The target is a polyketide cyclase/dehydrase with this sequence: MPTVSRTFIVSAARTSVVDYLKDFGNAEEWEPGTRACHRLDDGPIDVGSRWHNTSKLLGISTELVYELTQLDLDRLQFVGHNDTATSTDTLTFRDSPDGTEITYTADIVFHGAAKLADLPARLLFEKVGSEIVTNLTNILR

The starting binder is a nanobody, numbered sequentially along its chain: DVQLVESGGGLVQPGGSLRLSCAASESIAGIGLLAWYRQGPGEQRELVAVINFAGIANYADSVKGRFTISRDNAKNMVYLLMSNLRPEDTAVYYCNRLFGGPWGQGTQVTVSS

The predicted pose of the binder on its target:
Amino acid sequence: MPTVSRTFIVSAARTSVVDYLKDFGNAEEWEPGTRACHRLDDGPIDVGSRWHNTSKLLGISTELVYELTQLDLDRLQFVGHNDTATSTDTLTFRDSPDGTEITYTADIVFHGAAKLADLPARLLFEKVGSEIVTNLTNILR
Amino acid sequence: DVQLVESGGGLVQPGGSLRLSCAASESIAGIGLLAWYRQGPGEQRELVAVINFAGIANYADSVKGRFTISRDNAKNMVYLLMSNLRPEDTAVYYCNRLFGGPWGQGTQVTVSS
Repeated sequence: MPTVSRTFIVSAARTSVVDYLKDFGNAEEWEPGTRACHRLDDGPIDVGSRWHNTSKLLGISTELVYELTQLDLDRLQFVGHNDTATSTDTLTFRDSPDGTEITYTADIVFHGAAKLADLPARLLFEKVGSEIVTNLTNILR
Repeated sequence: DVQLVESGGGLVQPGGSLRLSCAASESIAGIGLLAWYRQGPGEQRELVAVINFAGIANYADSVKGRFTISRDNAKNMVYLLMSNLRPEDTAVYYCNRLFGGPWGQGTQVTVSS
């Protein structure tokens, strides 16, 4: 089961960080492989909001439906699911003198025979995690 | 949009070896996960080997220790070196991106005495 975790500081205030990241449609801007991520429901973003995500990372094309499963002052969690994999993306936030400290953790569970990808996918996801840090640091100033 | 064409299959005796090749129509350097699959008579297609952009690989238990996947980014090739072949390895072998699109025609491997 590949797990990626990064802790980093962005300049933006925590409320702005949470407001930006709770809208998973914004993953088109910060997640390096996201080609399209559009909302499936209406109304204010809340627990249960869902997005259809189309991703292509280093030649891997996937479609997942993501659901916001936790929305707190200091925590967001999204769960993405399809037949091949489940991705649990957890973001936590702390105030910092220099802005906001973000811890991004992604746990990927491959289903069935796709579990053979666990080891080969680790290096790919480490690369993705590093790119996420760069992108969010640039966006959330 | 990358086309992958398999070759190198054939008839081989138990205990024998074969090297399968997979030629890509475009650069594979940016393809993060490439894989070999196989489909035996009356069976579902199964994943047998995966390799990432850096050459780190994993294998199904049934072929571990006997099969080696490799990639040559400069030649746009993926390979499967099969050794100590068994009758149960008889299948059509396919190369594809791990979560990839359309399948090629595959290459038949037949292991029989």

All structures and changes in binding described here are computed predictions, and none has been checked by measurement.

Q: The starting nanobody has no reliable placement on the target, so its CDR2 residues N52 and Y59 have no known partners. What does N52→D/Y59→H do?

A: The candidate ranks higher and becomes the reference. The binder now settles into a defined position, with D52 against target P120 and H59 grazing target L116. Either mutation, or both, could be responsible.

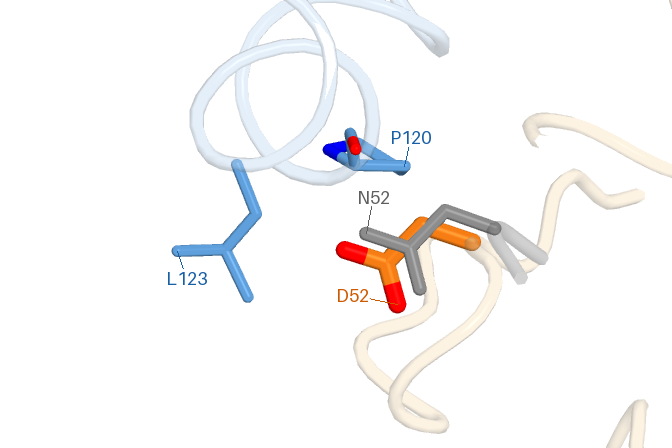
N52→D is shown near target P120 and L123, with the old side chain gray, the new one orange and target residues blue. The close-ups each come from a single predicted structure, whose polar contacts are dashed; a bond that most other predictions lack is treated as absent in the text.

Q: Binder V50, in CDR2, rests on the target's helical residues L116 and P120. How does V50→L fare?

A: It ranks far lower, and the binder loses its defined position. Leucine is also hydrophobic, but it is longer and branches farther from the backbone, a shape that may fit poorly here.

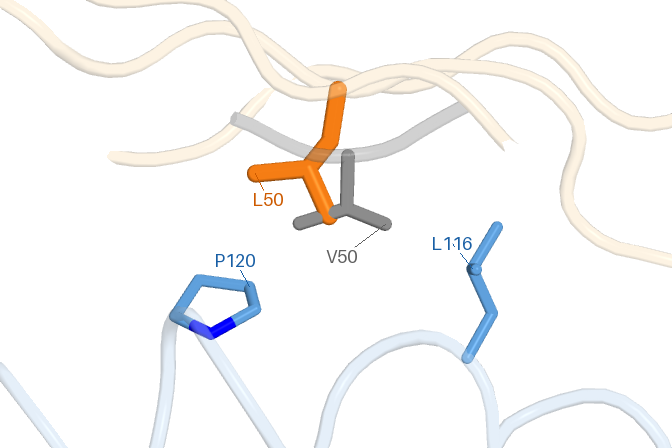
V50→L is shown with target L116 and P120.

Q: What about V50→I, at the same contact with target L116 and P120?

A: This ranks lower too, though by less, and again the placement is uncertain. Isoleucine keeps valine's branching near the backbone, which may explain the milder penalty in this setting. V50 stays.

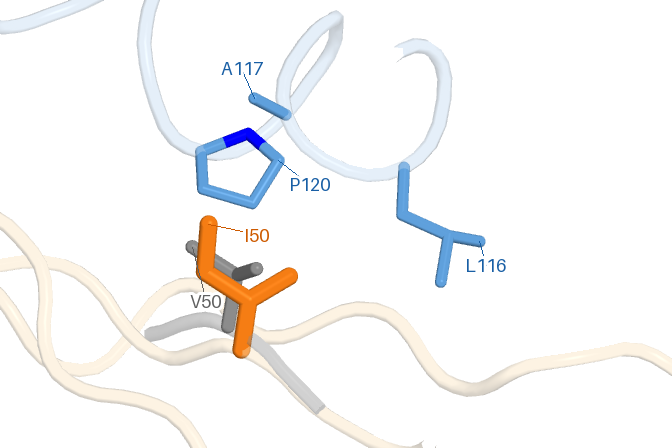
V50→I is shown with target L116, A117 and P120.

Q: Binder G30, in CDR1, has no consistent contact with the target. Does G30→S matter?

A: The ranking is essentially unchanged, and the reference stands. Serine finds no lasting partner either, so its hydroxyl probably has little to contribute.

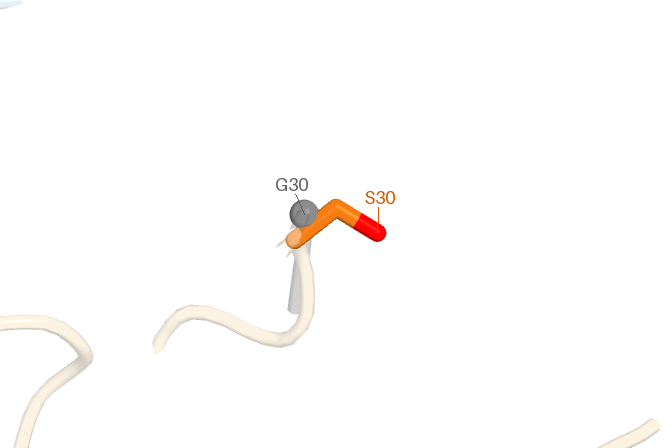
G30→S is shown with no target residue near enough to draw.

Q: Binder G100, in CDR3, only brushes target I60. What follows from G100→Q?

A: The modelled interaction gets stronger, and Q100 joins the reference. Glutamine lies against target I60 and S61 and hydrogen-bonds to the S61 backbone. Its carbon stem and amide tip plausibly suit a strand that offers both a hydrophobic side chain and accessible backbone. Elsewhere, binder G32 gains a backbone-to-backbone hydrogen bond with target L58, and binder F53 meets that same leucine, while binder F99 leaves target I60.

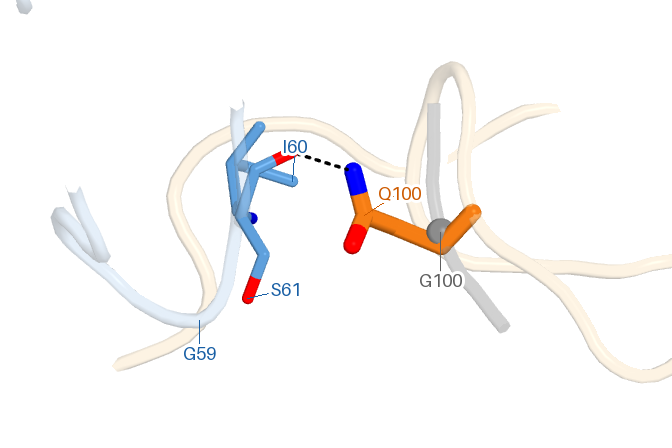
G100→Q is shown with target G59, I60 and S61.

Q: Binder Q100 now touches target I60 and S61 and bonds to the latter's backbone. How does Q100→L compare?

A: It ranks worse, so glutamine remains. Leucine still touches target S61 but loses both the I60 contact and the hydrogen bond. This suggests that the polar tip matters and bulk alone cannot replace it.

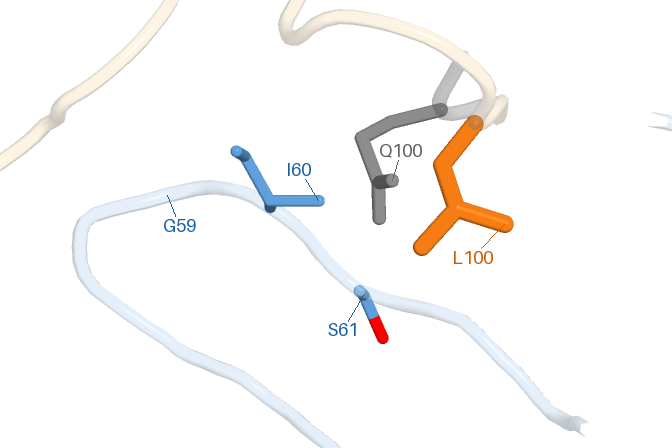
Q100→L is shown with target G59, I60 and S61.

Q: In the binder, CDR1's L33 sits against target I60, P120 and A121, while CDR2's I56 meets target L119 and L123. What happens with L33→V/I56→M?

A: The candidate ranks much worse, has no dependable placement and is dropped. Valine may be too short to span the target's strand and helix, and flexible methionine may fit the two leucines less snugly. The pairing hides each mutation's share.

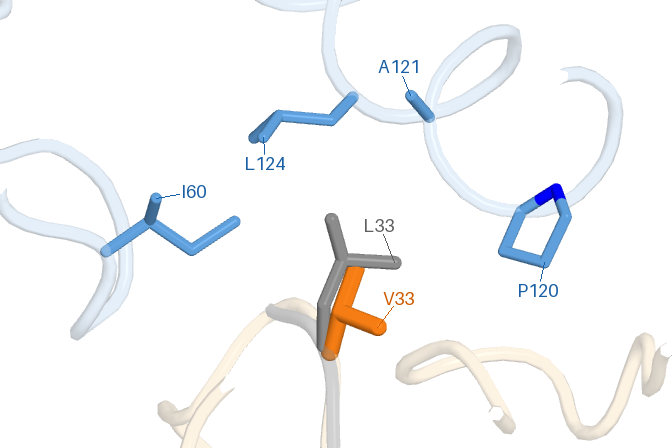
L33→V is shown with target I60, P120, A121 and L124.

Q: Binder N58 hydrogen-bonds to the backbone of target L116 and touches L116 and P120. Binder R97, in CDR3, bonds to the backbone of target G59 and lies near the similarly charged target K56. What does N58→R/R97→E bring?

A: The ranking falls sharply and the binding position becomes uncertain, so neither is kept. Glutamate could complement the target's lysine, but its charged side chain cannot donate a hydrogen bond as arginine does. Meanwhile, arginine may be too large for binder position 58. Either could account for the fall.

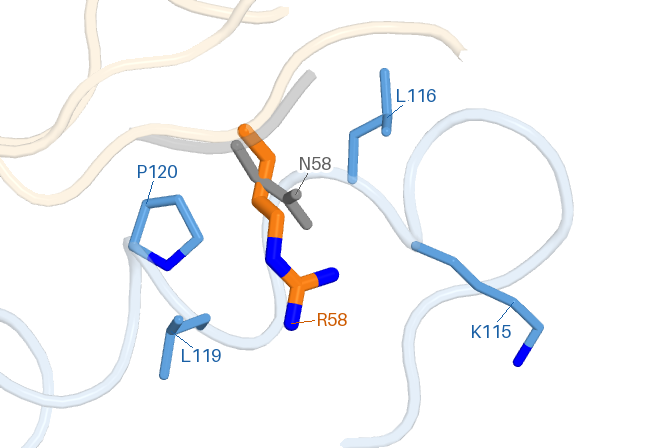
N58→R is shown with target K115, L116, L119 and P120.

Q: Binder G32, in CDR1, shares a backbone hydrogen bond with L58 in a target loop. What is the effect of G32→A?

A: The modelled interaction strengthens, and A32 is carried forward. The hydrogen bond survives, and alanine adds contact with target L58 and L124, although binder F53 loses touch with both in this model. The methyl group probably fills a small hydrophobic gap and may also steady CDR1.

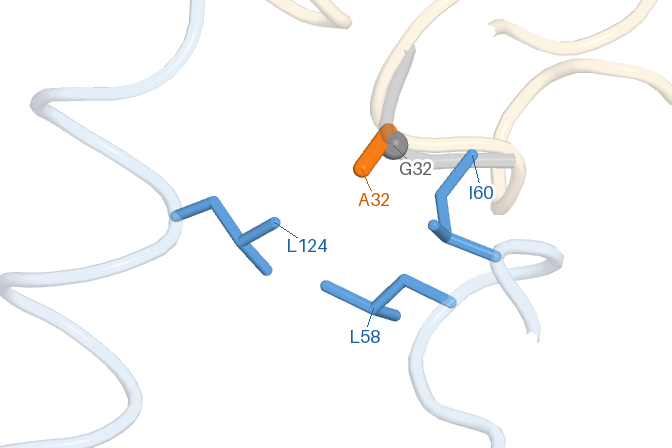
G32→A is shown with target L58, I60 and L124.

Q: Binder N58, in CDR2, still bonds to the target L116 backbone and rests against L116 and P120. Where does N58→S rank?

A: It ranks higher, giving a new reference. Serine keeps the same hydrogen bond and the same neighbours, so the contacts do not explain the gain. A smaller polar group may simply sit more comfortably against the helix.

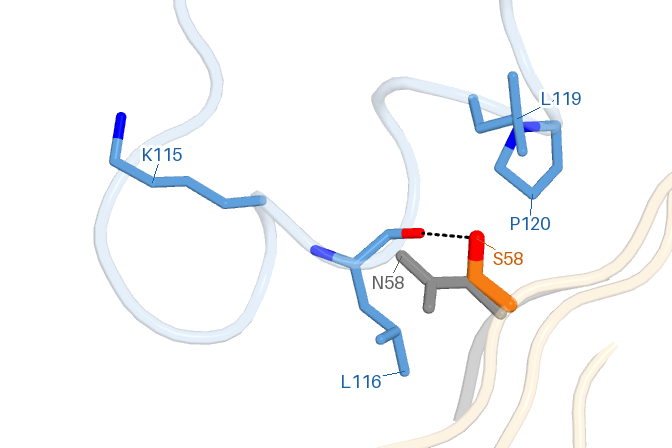
N58→S is shown with target K115, L116, L119 and P120.

Q: In the current reference, binder G30 skims target L58 and G59, and binder F53 lies on target L123 and L124. How does G30→R/F53→I do?

A: It ranks far worse, with no trustworthy placement, and is set aside. Isoleucine may cover the two leucines less well than a broad aromatic ring, or arginine may crowd the target loop. The earlier tolerance of serine at binder position 30 says little about so large a replacement.

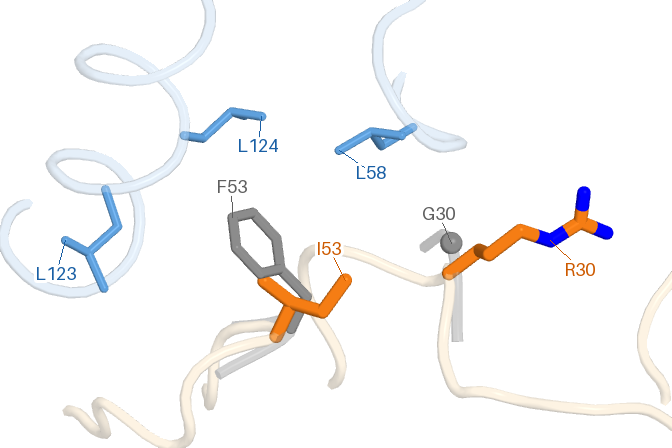
G30→R/F53→I is shown with target L58, L123 and L124.

Q: Binder R97 bonds to the target G59 backbone near target K56, and its CDR3 neighbour L98 lightly touches target I60 and A117. What comes of R97→W/L98→F?

A: The modelled interaction gets much weaker, and the reference holds. Both rings find partners: W97 meets target I60, and F98 meets target F110, A114 and A117. However, the bond to G59 disappears, binder F99 leaves target A114, and binder Q100 loses its I60 contact and its bond to S61. The added bulk seems to displace CDR3 contacts worth more than the new ones.

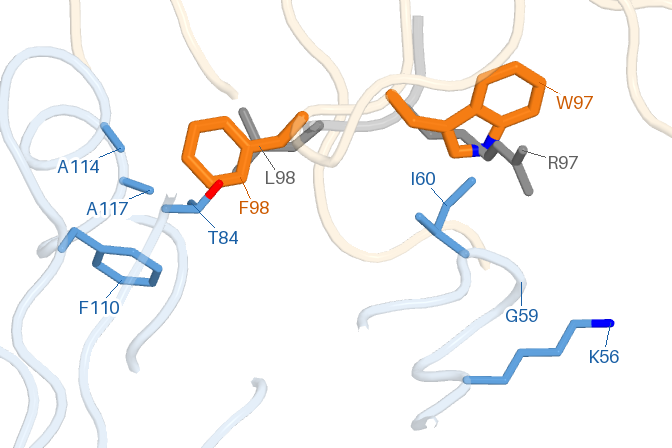
R97→W/L98→F is shown with target K56, G59, I60, T84, F110, A114 and A117.

Q: Binder A32 touches target L58 and L124 and bonds to the L58 backbone, while binder R97 bonds to target G59. What does A32→G/R97→Y change?

A: The candidate ranks far lower and is discarded. G32 only grazes target L58, G59 and L124, Y97 makes faint contact with G59, and both hydrogen bonds are gone. Binder L33 newly reaches target L124, apparently too little to compensate. Undoing the helpful alanine probably contributes, so tyrosine cannot take all the blame.

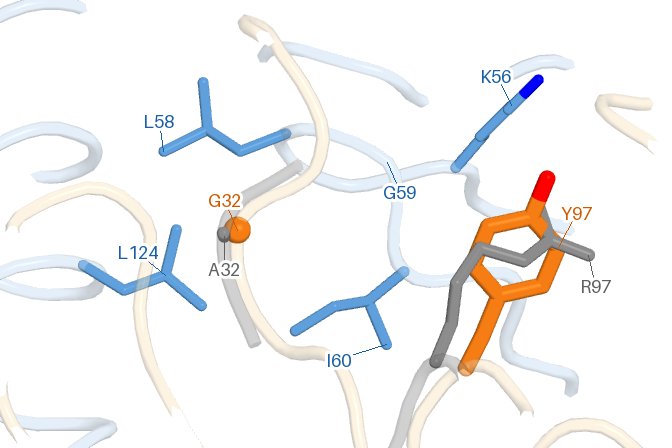
A32→G/R97→Y is shown with target K56, L58, G59, I60 and L124.

Q: Binder I31, in CDR1, makes only light contact with target L58. What about I31→T?

A: It ranks lower, so I31 stays. Threonine touches that leucine just as lightly, but binder R97 loses its hydrogen bond to target G59. Isoleucine may therefore help indirectly, by supporting the arrangement of the binder's loops.

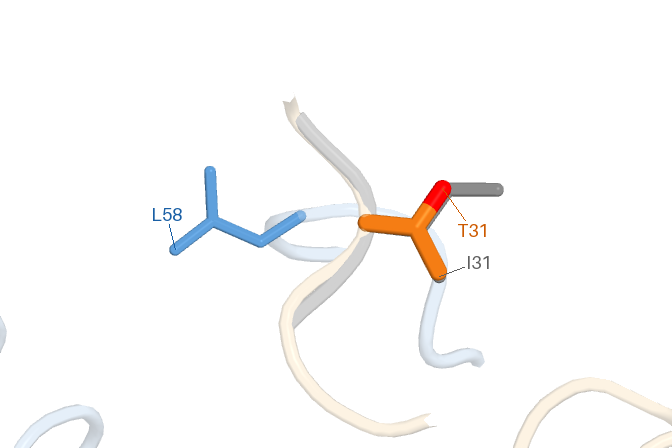
I31→T is shown with target L58.

Q: Binder A57, in CDR2, brushes target L119 and P120. Does A57→T make a difference?

A: It ranks about level with the reference and is not adopted. Threonine makes the same glancing contacts, suggesting that this position has room to spare but offers little extra grip.

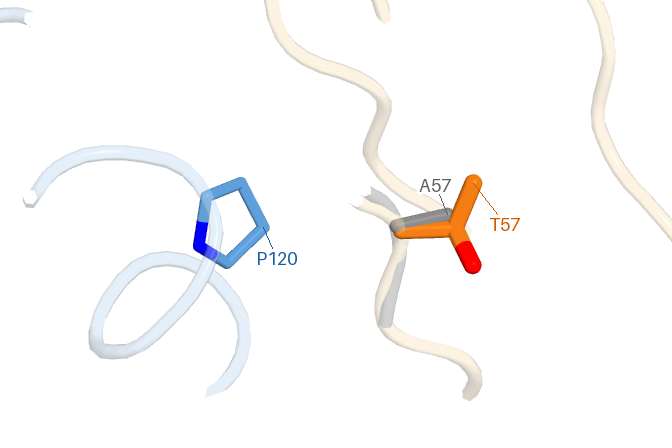
A57→T is shown with target P120.

Q: Binder V50 still rests on target L116 and P120, and binder A57 skims target L119 and P120. How does V50→I/A57→T fare?

A: The modelled interaction gets stronger, and both mutations enter the reference. I50 keeps valine's partners and also reaches target A117, while T57 only grazes target L119. Since A57→T alone made no clear difference, isoleucine's added contact is a plausible contributor. Yet V50→I ranked lower earlier, so its value appears to depend on T57, on the mutations adopted in between, or on both.

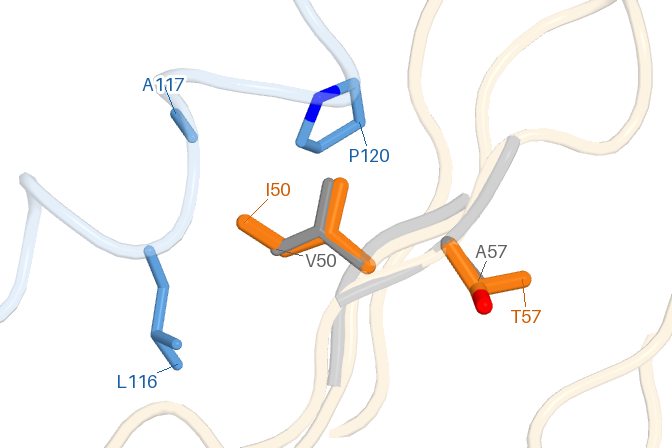
V50→I/A57→T is shown with target L116, A117 and P120.

This candidate is the best overall. It carries G32→A/V50→I/N52→D/A57→T/N58→S/Y59→H/G100→Q, has a confidently predicted interface and ranks far above the starting nanobody.

Its sequence is: DVQLVESGGGLVQPGGSLRLSCAASESIAGIALLAWYRQGPGEQRELVAIIDFAGITSHADSVKGRFTISRDNAKNMVYLLMSNLRPEDTAVYYCNRLFQGPWGQGTQVTVSS

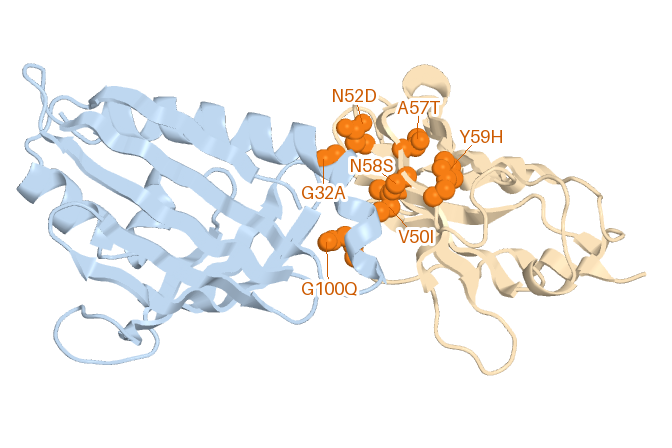
The final complex is shown with the target pale blue, the binder pale orange and the side chains that differ from the start as orange spheres.

The predictions favor closely fitted hydrophobic side chains over the target's helical surface from A114 to L124. Binder L33 bridges target I60, P120 and A121, while I50 covers target L116, A117 and P120, with framework L47 also on L116 and D52 on P120. Binder F53 and I56 cover target L58, L119, L123 and L124 between them, and binder F99 lies against target T84, F110, A114 and A117. Several of these roles rest on modelled contacts rather than isolated mutations.

They also favor hydrogen bonds to the target's backbone around this patch. These come from a small alanine at binder position 32 to target L58, a compact serine at 58 to target L116, arginine at 97 to target G59 despite the nearby like charge, and glutamine at 100 to target S61.

The predictions disfavor leucine at binder positions 50 and 100, threonine at 31, and paired aromatics at 97 and 98. Every candidate replacing R97 ranks far lower, though each also carries another mutation. Overall, they favor modest additions that preserve the backbone hydrogen bonds, each judged alongside the mutations already present.